# Shaping a Nanobody Interface with SarZ

The target was SarZ from Cytophagales, a transcriptional regulator of the helix-turn-helix type. Its site was a largely helical surface, with a hydrophobic patch bordered by polar side chains and exposed backbone.

Target sequence: MTNLKEDPGFQFYVASRLISQAYREPLEELGLTYPQYLVMLVLWEKDGQMVSQIGEKLQLDSGTLTPLLKRLESVNLVKRVRSEVDERKVEIELTYPGKSLQSKAQHITEKINGFFNTWDEKQFNQLNLFMEKLINDFKPNLK

Starting nanobody sequence: EVQLVESGGGLVQAGGSLRLSCVASGITLKGRIMAWYRQPPGNERDWVATIVFDVTDYADSVKGRFTVSRDNAKNTLYLQMNSLEPEDTATYYCWDLRTDIWGQGTLVTVSS

Predicted complex (target, then binder):
């Protein structure tokens, strides 16, 4: 019998499920799925990126990312624009509605941050460092 | 069951006006990211308008003539079409981003 409370895999599964649940209502109010929201976050930080750059930041392959971008383009939240530097490259840019959505999304960040109210800055930074190490250790071995 | 049902299409002379309705059931339209599309006979679906909360945006071909609005109490999305031209002839669809649900469409025919 496995001691689940000492199993990091189970603990991450539970934590991931609970965090996803916390996003559910705010994302429904915003009108986006979580993957769509992540794409928007990347573009709100830096507009005008290639599909490959967005995929790298989100750690998503093109097979997953292309349908997400197509859906966002279909409602005119993003558009595809040929790069001024290299016309063979297509960049994803925010439209005016896409830019305007950022202010409505602000409350999601606030809501999620509220679940960390009992955490001080040092604890939160240590969590991020452990997560980065975990991601880096697993990523090269799961091609 | 989630459904979007468009209505209000018909035959109208050039320069005329129509208001299309999209009534939702099974979902609440408040705050949803929605779009109007149209499909001219024998052509692909073209984007017409998007509504994101209070923000609207329109295809260049319809700016100034079409207005999208939402009545949350009636759970209905509207497309007010003014100064209609024969080129506006199409089947008009409403679409919800989150559910990826389309309505059945309503035909608008603009005669010269």
């Amino acid at each position: 019998m496995t001691n689940l409370k000492e199993d990091p895999g189970f603990q991450f599964y539970v934590a991931s499920r609970l965090i996803s649940q916390a996003y559910r209502e705010p994302l429904e109010e915003l009108g986006l799925t979580y993957p769509q929201y992540l794409v928007m976050l990347v573009l709100w930080e830096k507009d005008g990126q290639m599909v490959s750059q967005i995929g790298e930041k989100l750690q998503l392959d093109s097979g997953t990312l292309t349908p997400l971008l197509k859906r966002l383009e279909s409602v005119n939240l993003v558009k595809r624009v040929r790069s001024e530097v290299d016309e063979r490259k297509v960049e994803i840019e925010l439209t005016y509605p896409g830019k305007s959505l950022q202010s409505k999304a602000q409350h999601i960040t606030e809501k999620i941050n509220g679940f960390f109210n009992t955490w001080d800055e040092k604890q939160f930074n240590q969590l991020n460092l452990f997560m980065e190490k975990l991601i880096n250790d697993f990523k090269p071995n799961l091609k | 069951e989630v459904q979007l049902v468009e209505s209000g299409g018909g035959l109208v002379q050039a320069g005329g006006s129509l208001r299309l309705s999209c009534v939702a059931s099974g979902i609440t339209l408040k705050g949803r990211i929605m779009a109007w599309y149209r499909q001219p006979p024998g052509n692909e679906r073209d984007w017409v308008a998007t509504i994101v909360f209070d923000v609207t945006d329109y295809a260049d071909s319809v700016k100034g003539r079409f207005t999208v609005s939402r009545d949350n109490a009636k759970n209905t999305l509207y497309l007010q079409m003014n100064s209609l031209e024969p080129e506006d002839t199409a089947t008009y669809y409403c679409w919800d981003l989150r559910t990826d649900i389309w309505g059945q469409g309503t035909l608008v025919t603009v005669s010269s």

The structures were computed rather than measured, and every effect on binding is likewise a prediction. Residues are numbered sequentially along each chain, not by an antibody scheme.

In the starting model, the binder's Ile33, Ala35, Thr50, Trp95 and Leu97 gathered around target Val75. Other residues of the second complementarity-determining region (CDR2) lay against the target helix bearing Tyr96 and Lys104, while CDR3 reached target Arg71. Each design was made from the running best and compared with it.

## The CDR3 and CDR2 flanks

The first design changed Asp100 to Glu in CDR3, which was predicted to leave the binder holding the target more tightly. Both side chains lay against target Arg71 and formed a salt bridge with it, while binder Ile33 lost its contact with target Leu101. The longer glutamate may have reached the arginine more comfortably, but the contacts did not explain the gain. Glu100 was carried forward.

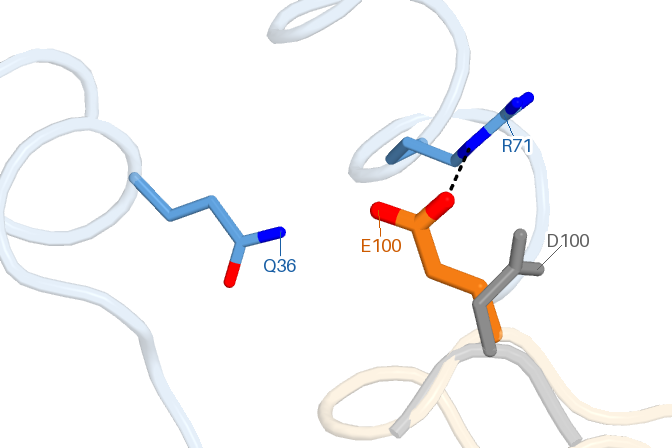
Asp100 to Glu beside target Gln36 and Arg71, with the old side chain in gray, the new one in orange and target residues in blue. Only one of the repeated predictions is pictured each time, with dashes for its possible hydrogen bonds; only those that persist from model to model count as bonds in the text.

Taken together, Phe53 to Arg in CDR2 and Leu97 to Lys in CDR3 appeared to disfavor predicted binding strongly. Phe53 had rested on target Leu30, Leu101 and Lys104, and Leu97 on target Gln36, Arg71 and Val75. The variant could not be placed reliably on the target. Both substitutions put positive charge near hydrophobic and basic residues, so either could have been responsible.

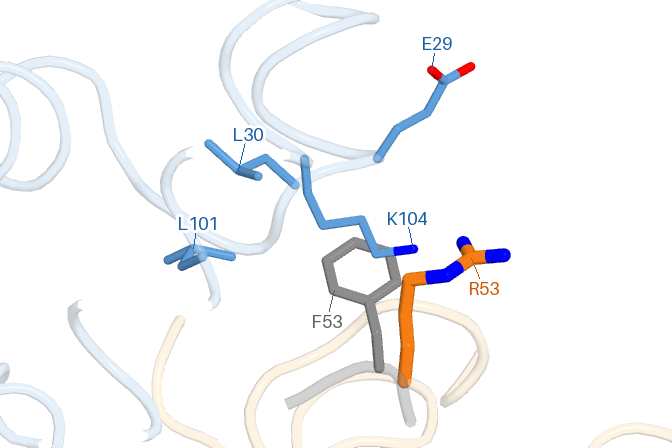
Phe53 to Arg, overlaid on the earlier pose, near target Glu29, Leu30, Leu101 and Lys104.

With Asp57 to Ala in CDR2 and Glu100 to Asp in CDR3, the modelled binder engaged the target far worse than the running best did, and its orientation became uncertain. Asp57 had hydrogen-bonded to target Asn76 and touched Pro97. Since Asp100 merely restored the starting residue, which also paired with target Arg71, the missing Asp57 hydrogen bond was the likelier reason for so large a loss.

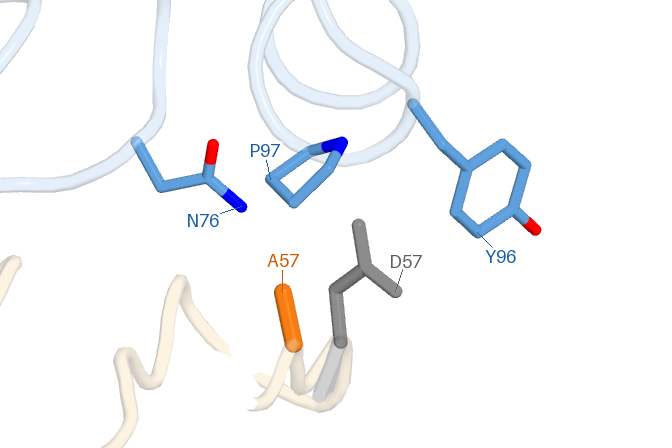
Asp57 to Ala, with target Asn76, Tyr96 and Pro97.

The Phe53 to Leu mutant was expected to bind much less avidly than the running best. No dependable complex emerged once the ring against target Leu30, Leu101 and Lys104 was gone. Leucine is also hydrophobic, so the result suggested that shape mattered here, perhaps the flat face of a ring.

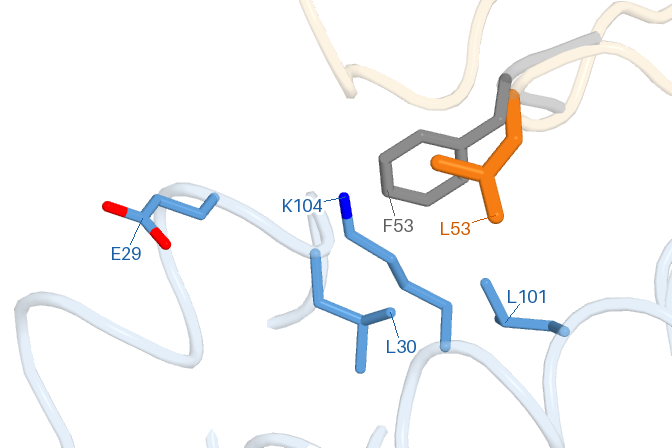
Phe53 to Leu, with target Glu29, Leu30, Leu101 and Lys104.

Combining Phe53 to His with Arg98 to Asn in CDR3 seemed to enhance computed affinity greatly. His53 kept a ring against target Leu30 and Lys104, gave up Leu101, and added a hydrogen bond to the Leu30 backbone. Arg98 had bonded to the backbone of target Leu27 and Leu32 and formed a salt bridge with Glu28. The shorter Asn98 instead hydrogen-bonded to target Gln36 and the Gly31 backbone.

Binder Arg32 also lost its salt bridge to target Glu28. Well-placed neutral hydrogen bonds may have been worth more than these ion pairs, although the gain could not be divided between the substitutions. Both were carried forward.

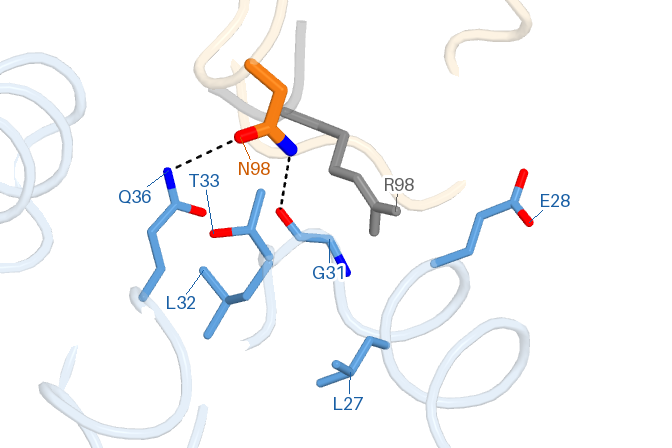
Arg98 to Asn, with target Leu27, Glu28, Gly31, Leu32, Thr33 and Gln36.

## The surface around target Val75 and Asn76

Bearing the Ala35 to Asp substitution in CDR1, the binder was predicted to bind far less strongly. The alanine methyl group had sat against target Val75, and the variant found no convincing fit. Burying a carboxylate there would probably have stripped it of water without supplying a polar partner.

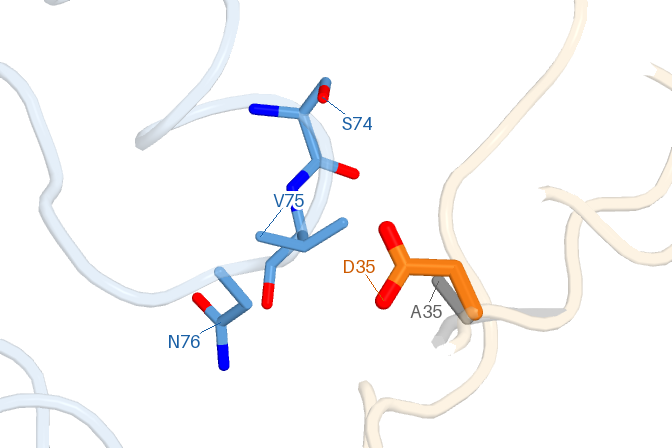
Ala35 to Asp, overlaid on the earlier pose, near target Ser74, Val75 and Asn76.

Changing Asp57 to Met along with Trp95 to Thr in CDR3 probably left the modelled binder attached much less tightly. Asp57 had hydrogen-bonded to target Asn76, and Trp95 to target Ser74, but the variant had no well-defined position. Methionine lacks the carboxylate, and threonine has far less reach than tryptophan. Either change could have accounted for the result.

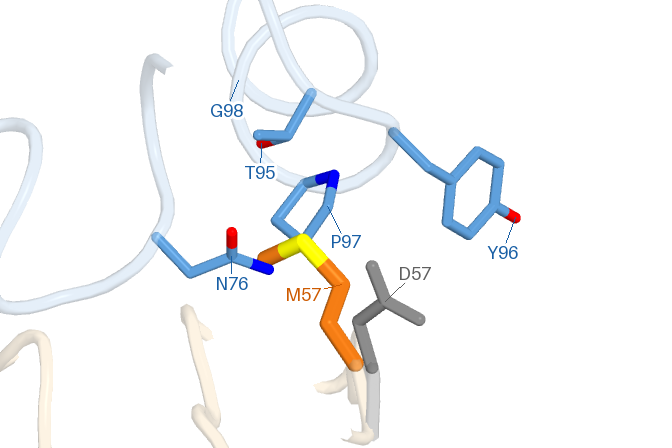
Asp57 to Met, overlaid on the earlier pose, near target Asn76, Tyr96 and Pro97.

On its own, Thr50 to Trp in CDR2 appeared to disfavor computed binding severely. Thr50 had both touched target Val75 and hydrogen-bonded to its backbone. Tryptophan removed the hydroxyl and probably crowded a closely fitted region, which would explain why no reliable complex was obtained.

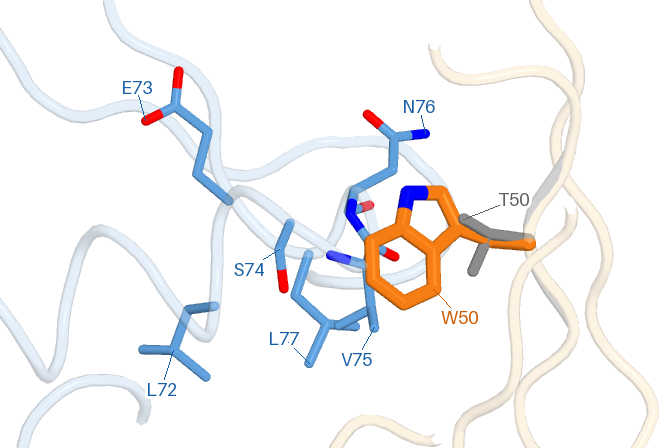
Thr50 to Trp, overlaid on the earlier pose, beside target Leu72 through Leu77.

## The CDR2 turn near target Tyr96

With Thr56 to Ile in place, the target was predicted to be engaged worse than by the running best. Thr56 had only grazed target Tyr96, and isoleucine made no lasting contact. The contacts explained little, though exposing a hydrophobic group to solvent may have carried a cost.

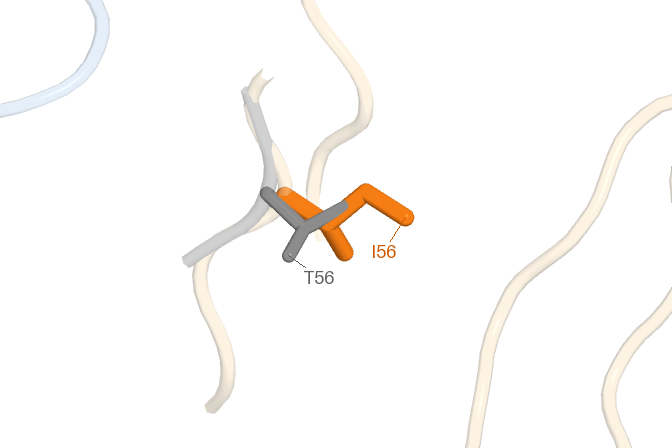
Thr56 to Ile, with no target residue close enough to be drawn.

The neighboring Val55 to Tyr mutant was expected to bind far less avidly. Valine had fitted against target Tyr96, Pro97 and Ser100, whereas tyrosine retained Tyr96 and Ser100 but lost Pro97. A compact, branched side chain apparently matched this helix surface better than a long aromatic one.

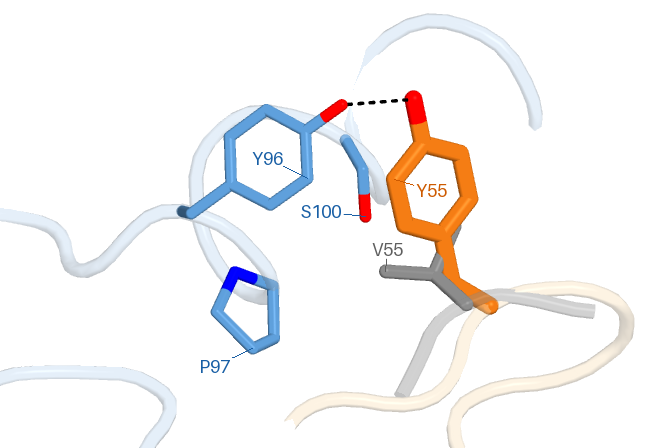
Val55 to Tyr, with target Tyr96, Pro97 and Ser100.

## The hydrophobic patch and its borders

Leu97 to Gln in CDR3 seemed to diminish predicted affinity sharply. Leucine had lain among target Gln36, Arg71 and Val75, and the variant could not be positioned with confidence. Because glutamine is roughly similar in size, the loss pointed to a need for nonpolar surface here.

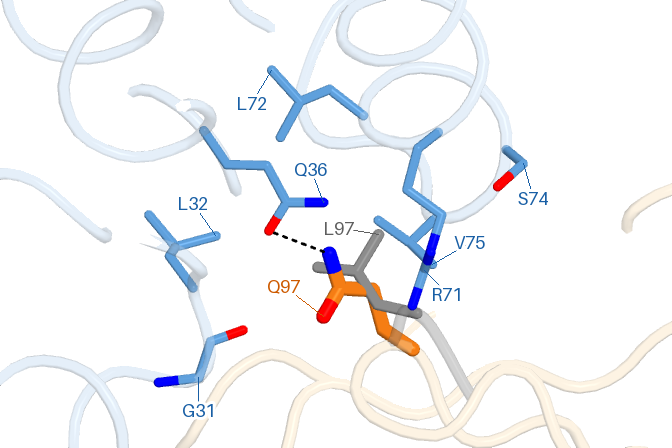
Leu97 to Gln among target residues including Gln36, Arg71, Leu72 and Val75.

Carrying His53 to Tyr in CDR2, the binder bound far less strongly in the model. Tyrosine still touched target Leu30 and Lys104, but the hydrogen bond to the Leu30 backbone disappeared, and binder Val52 and Val55 both lost target Pro97. The larger ring may have displaced the loop. Together with the leucine result, this suggested that the position suited a small ring able to hydrogen-bond.

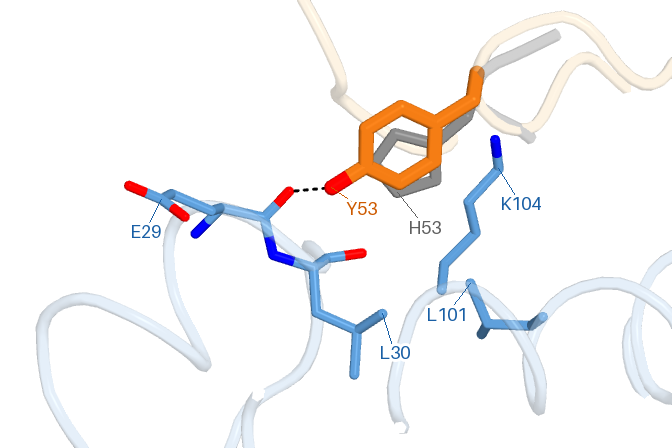
His53 to Tyr, with target Glu29, Leu30, Leu101 and Lys104.

Ala35 to Lys in CDR1, paired with Glu100 to Thr in CDR3, was predicted to leave the binder much less tightly bound. No trustworthy arrangement was found. Lysine put a long, charged chain where a methyl group had met target Val75, while threonine removed the charge that had paired with target Arg71. Their effects could not be separated.

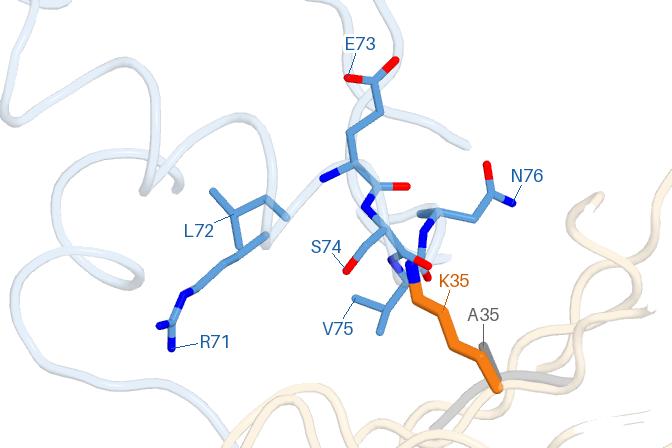
Ala35 to Lys, overlaid on the earlier pose, beside target Arg71 through Asn76.

Taken alone, Leu97 to Phe appeared to disfavor modelled binding strongly. Phenylalanine kept the contacts with target Gln36, Arg71 and Val75, and its backbone gained a hydrogen bond to Arg71. Binder Val52 also reached target Leu77, and binder Trp95 reached target Val75. In CDR1, however, Ile33 lost target Leu32 and Leu77, and Ala35 lost target Val75. The ring may have wedged CDR1 away from the patch, at a cost that the new contacts did not repay.

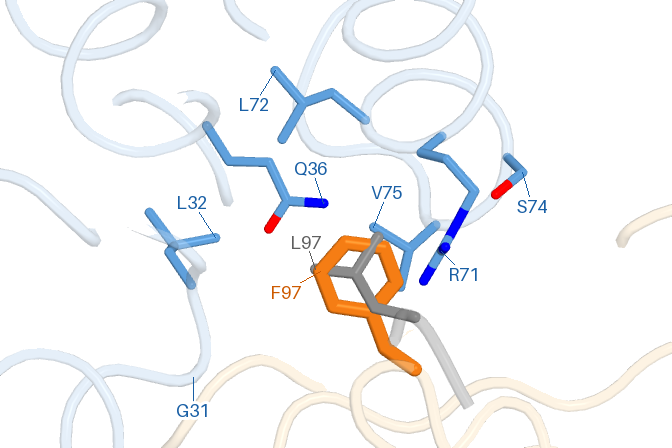
Leu97 to Phe among target residues including Leu32, Gln36, Arg71 and Val75.

With Leu97 to Ser, computed engagement of the target was far worse than for the running best. The variant had no clear binding orientation, and serine presumably left a gap beside target Val75. The glutamine, phenylalanine and serine results together implied that both the size and the hydrophobicity of leucine mattered.

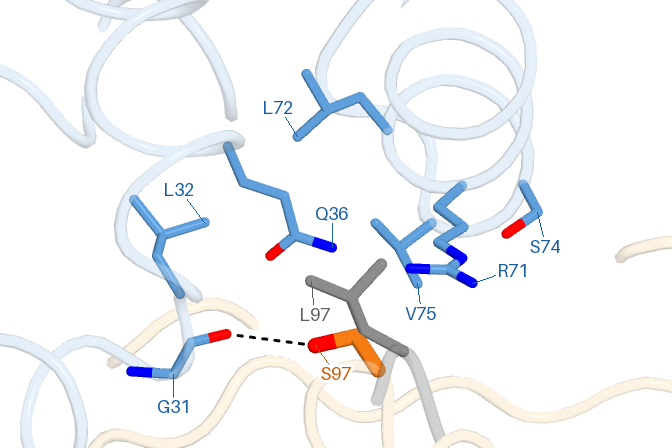
Leu97 to Ser among target residues including Gln36, Arg71, Leu72 and Val75.

The Ile33 to Leu mutant in CDR1 was expected to bind much less avidly. Isoleucine had nestled against target Gly31, Leu32, Val75 and Leu77, whereas its isomer gave no reliable complex. With size and hydrophobicity nearly unchanged, the position of the side-chain branch was the likely cause.

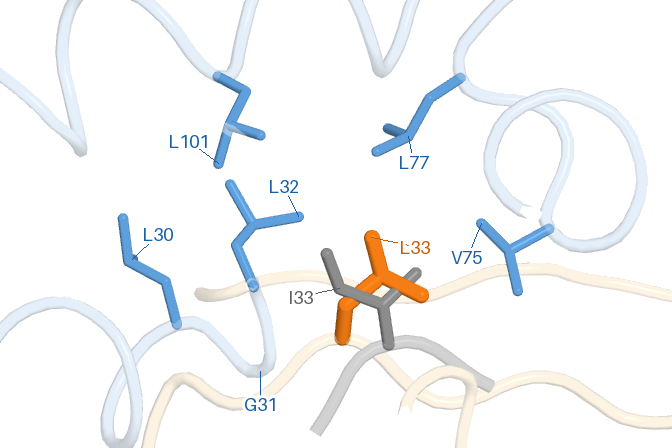
Ile33 to Leu among target residues including Gly31, Leu32, Val75 and Leu77.

## CDR3 beside target Gln36 and Arg71

Asn98 to Asp seemed to diminish predicted affinity. The hydrogen bonds to target Gln36 and the Gly31 backbone were lost, and aspartate only brushed target Thr33 and Gln36. The likely reason was that an amide can donate a hydrogen bond to a backbone carbonyl, while a carboxylate of similar shape cannot.

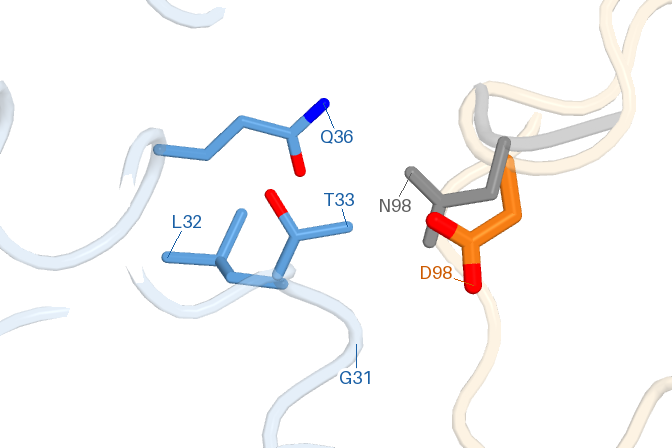
Asn98 to Asp, with target Gly31, Leu32, Thr33 and Gln36.

Bearing the Thr99 to Leu substitution, the binder was predicted to bind more strongly. Thr99 had made no persistent contact, but Leu99 hydrogen-bonded to target Arg71 through its backbone. Binder Thr50 also gained contact with target Asn76, and binder Val52 with target Leu77. The leucine side chain probably acted indirectly, by changing how CDR3 settled. This substitution was kept.

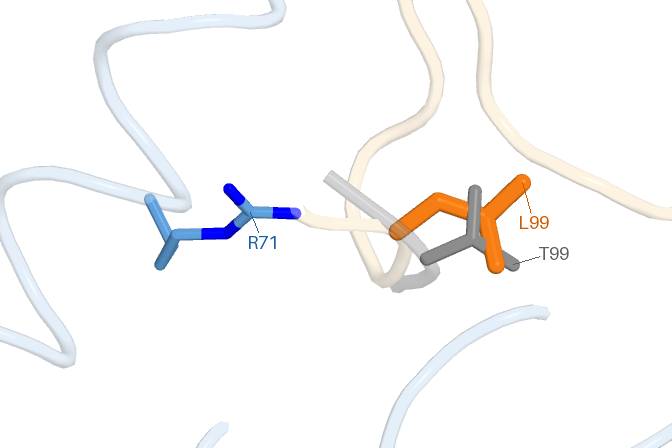
Thr99 to Leu, with target Arg71.

## The interface as a whole

The best design combined Phe53 to His, Arg98 to Asn, Thr99 to Leu and Asp100 to Glu. Its interface was modelled with confidence, and it was predicted to bind far better than the starting nanobody.

Final sequence: EVQLVESGGGLVQAGGSLRLSCVASGITLKGRIMAWYRQPPGNERDWVATIVHDVTDYADSVKGRFTVSRDNAKNTLYLQMNSLEPEDTATYYCWDLNLEIWGQGTLVTVSS

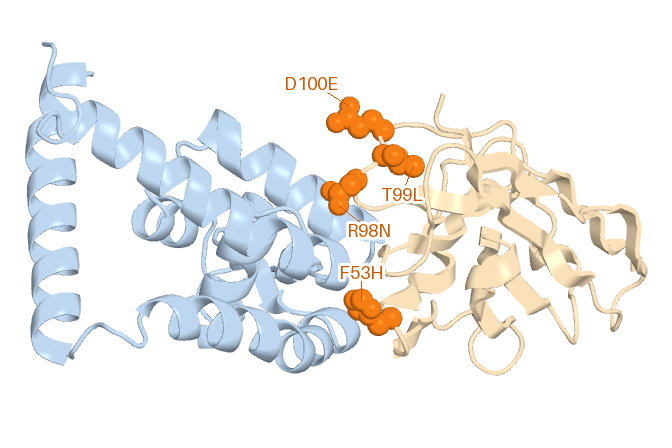
The whole final complex, with the target in pale blue, the binder in pale orange and the side chains that differ from the start as orange spheres.

At the center, the predictions favored a close fit around target Val75. The binder supplied a β-branched Ile33, a small Ala35, a medium-sized hydrophobic Leu97 and a compact Thr50 that hydrogen-bonded to the target backbone. Beside this core, binder Val52 and Val55 provided small nonpolar surfaces against target Pro97.

At the border, the predictions favored well-placed polar groups, with binder His53 bonding to the backbone of target Leu30 and binder Asn98 to target Gly31 and Gln36. The final model also paired binder Asp57 with target Asn76, binder Tyr37 and Trp95 with target Ser74, and binder Asp54 with target Lys104. Target Arg71 was held by the CDR3 backbone. Leu99 and Glu100 were favored in that loop, although the Glu100 salt bridge was not among the final contacts.

The predictions argued against charge or added bulk in the core, larger rings at binder positions 53 and 55, and the removal of hydrogen-bonding groups at the border. They favored side chains matched in shape as well as chemistry, since even a swap as conservative as Ile33 to Leu carried a large computed cost.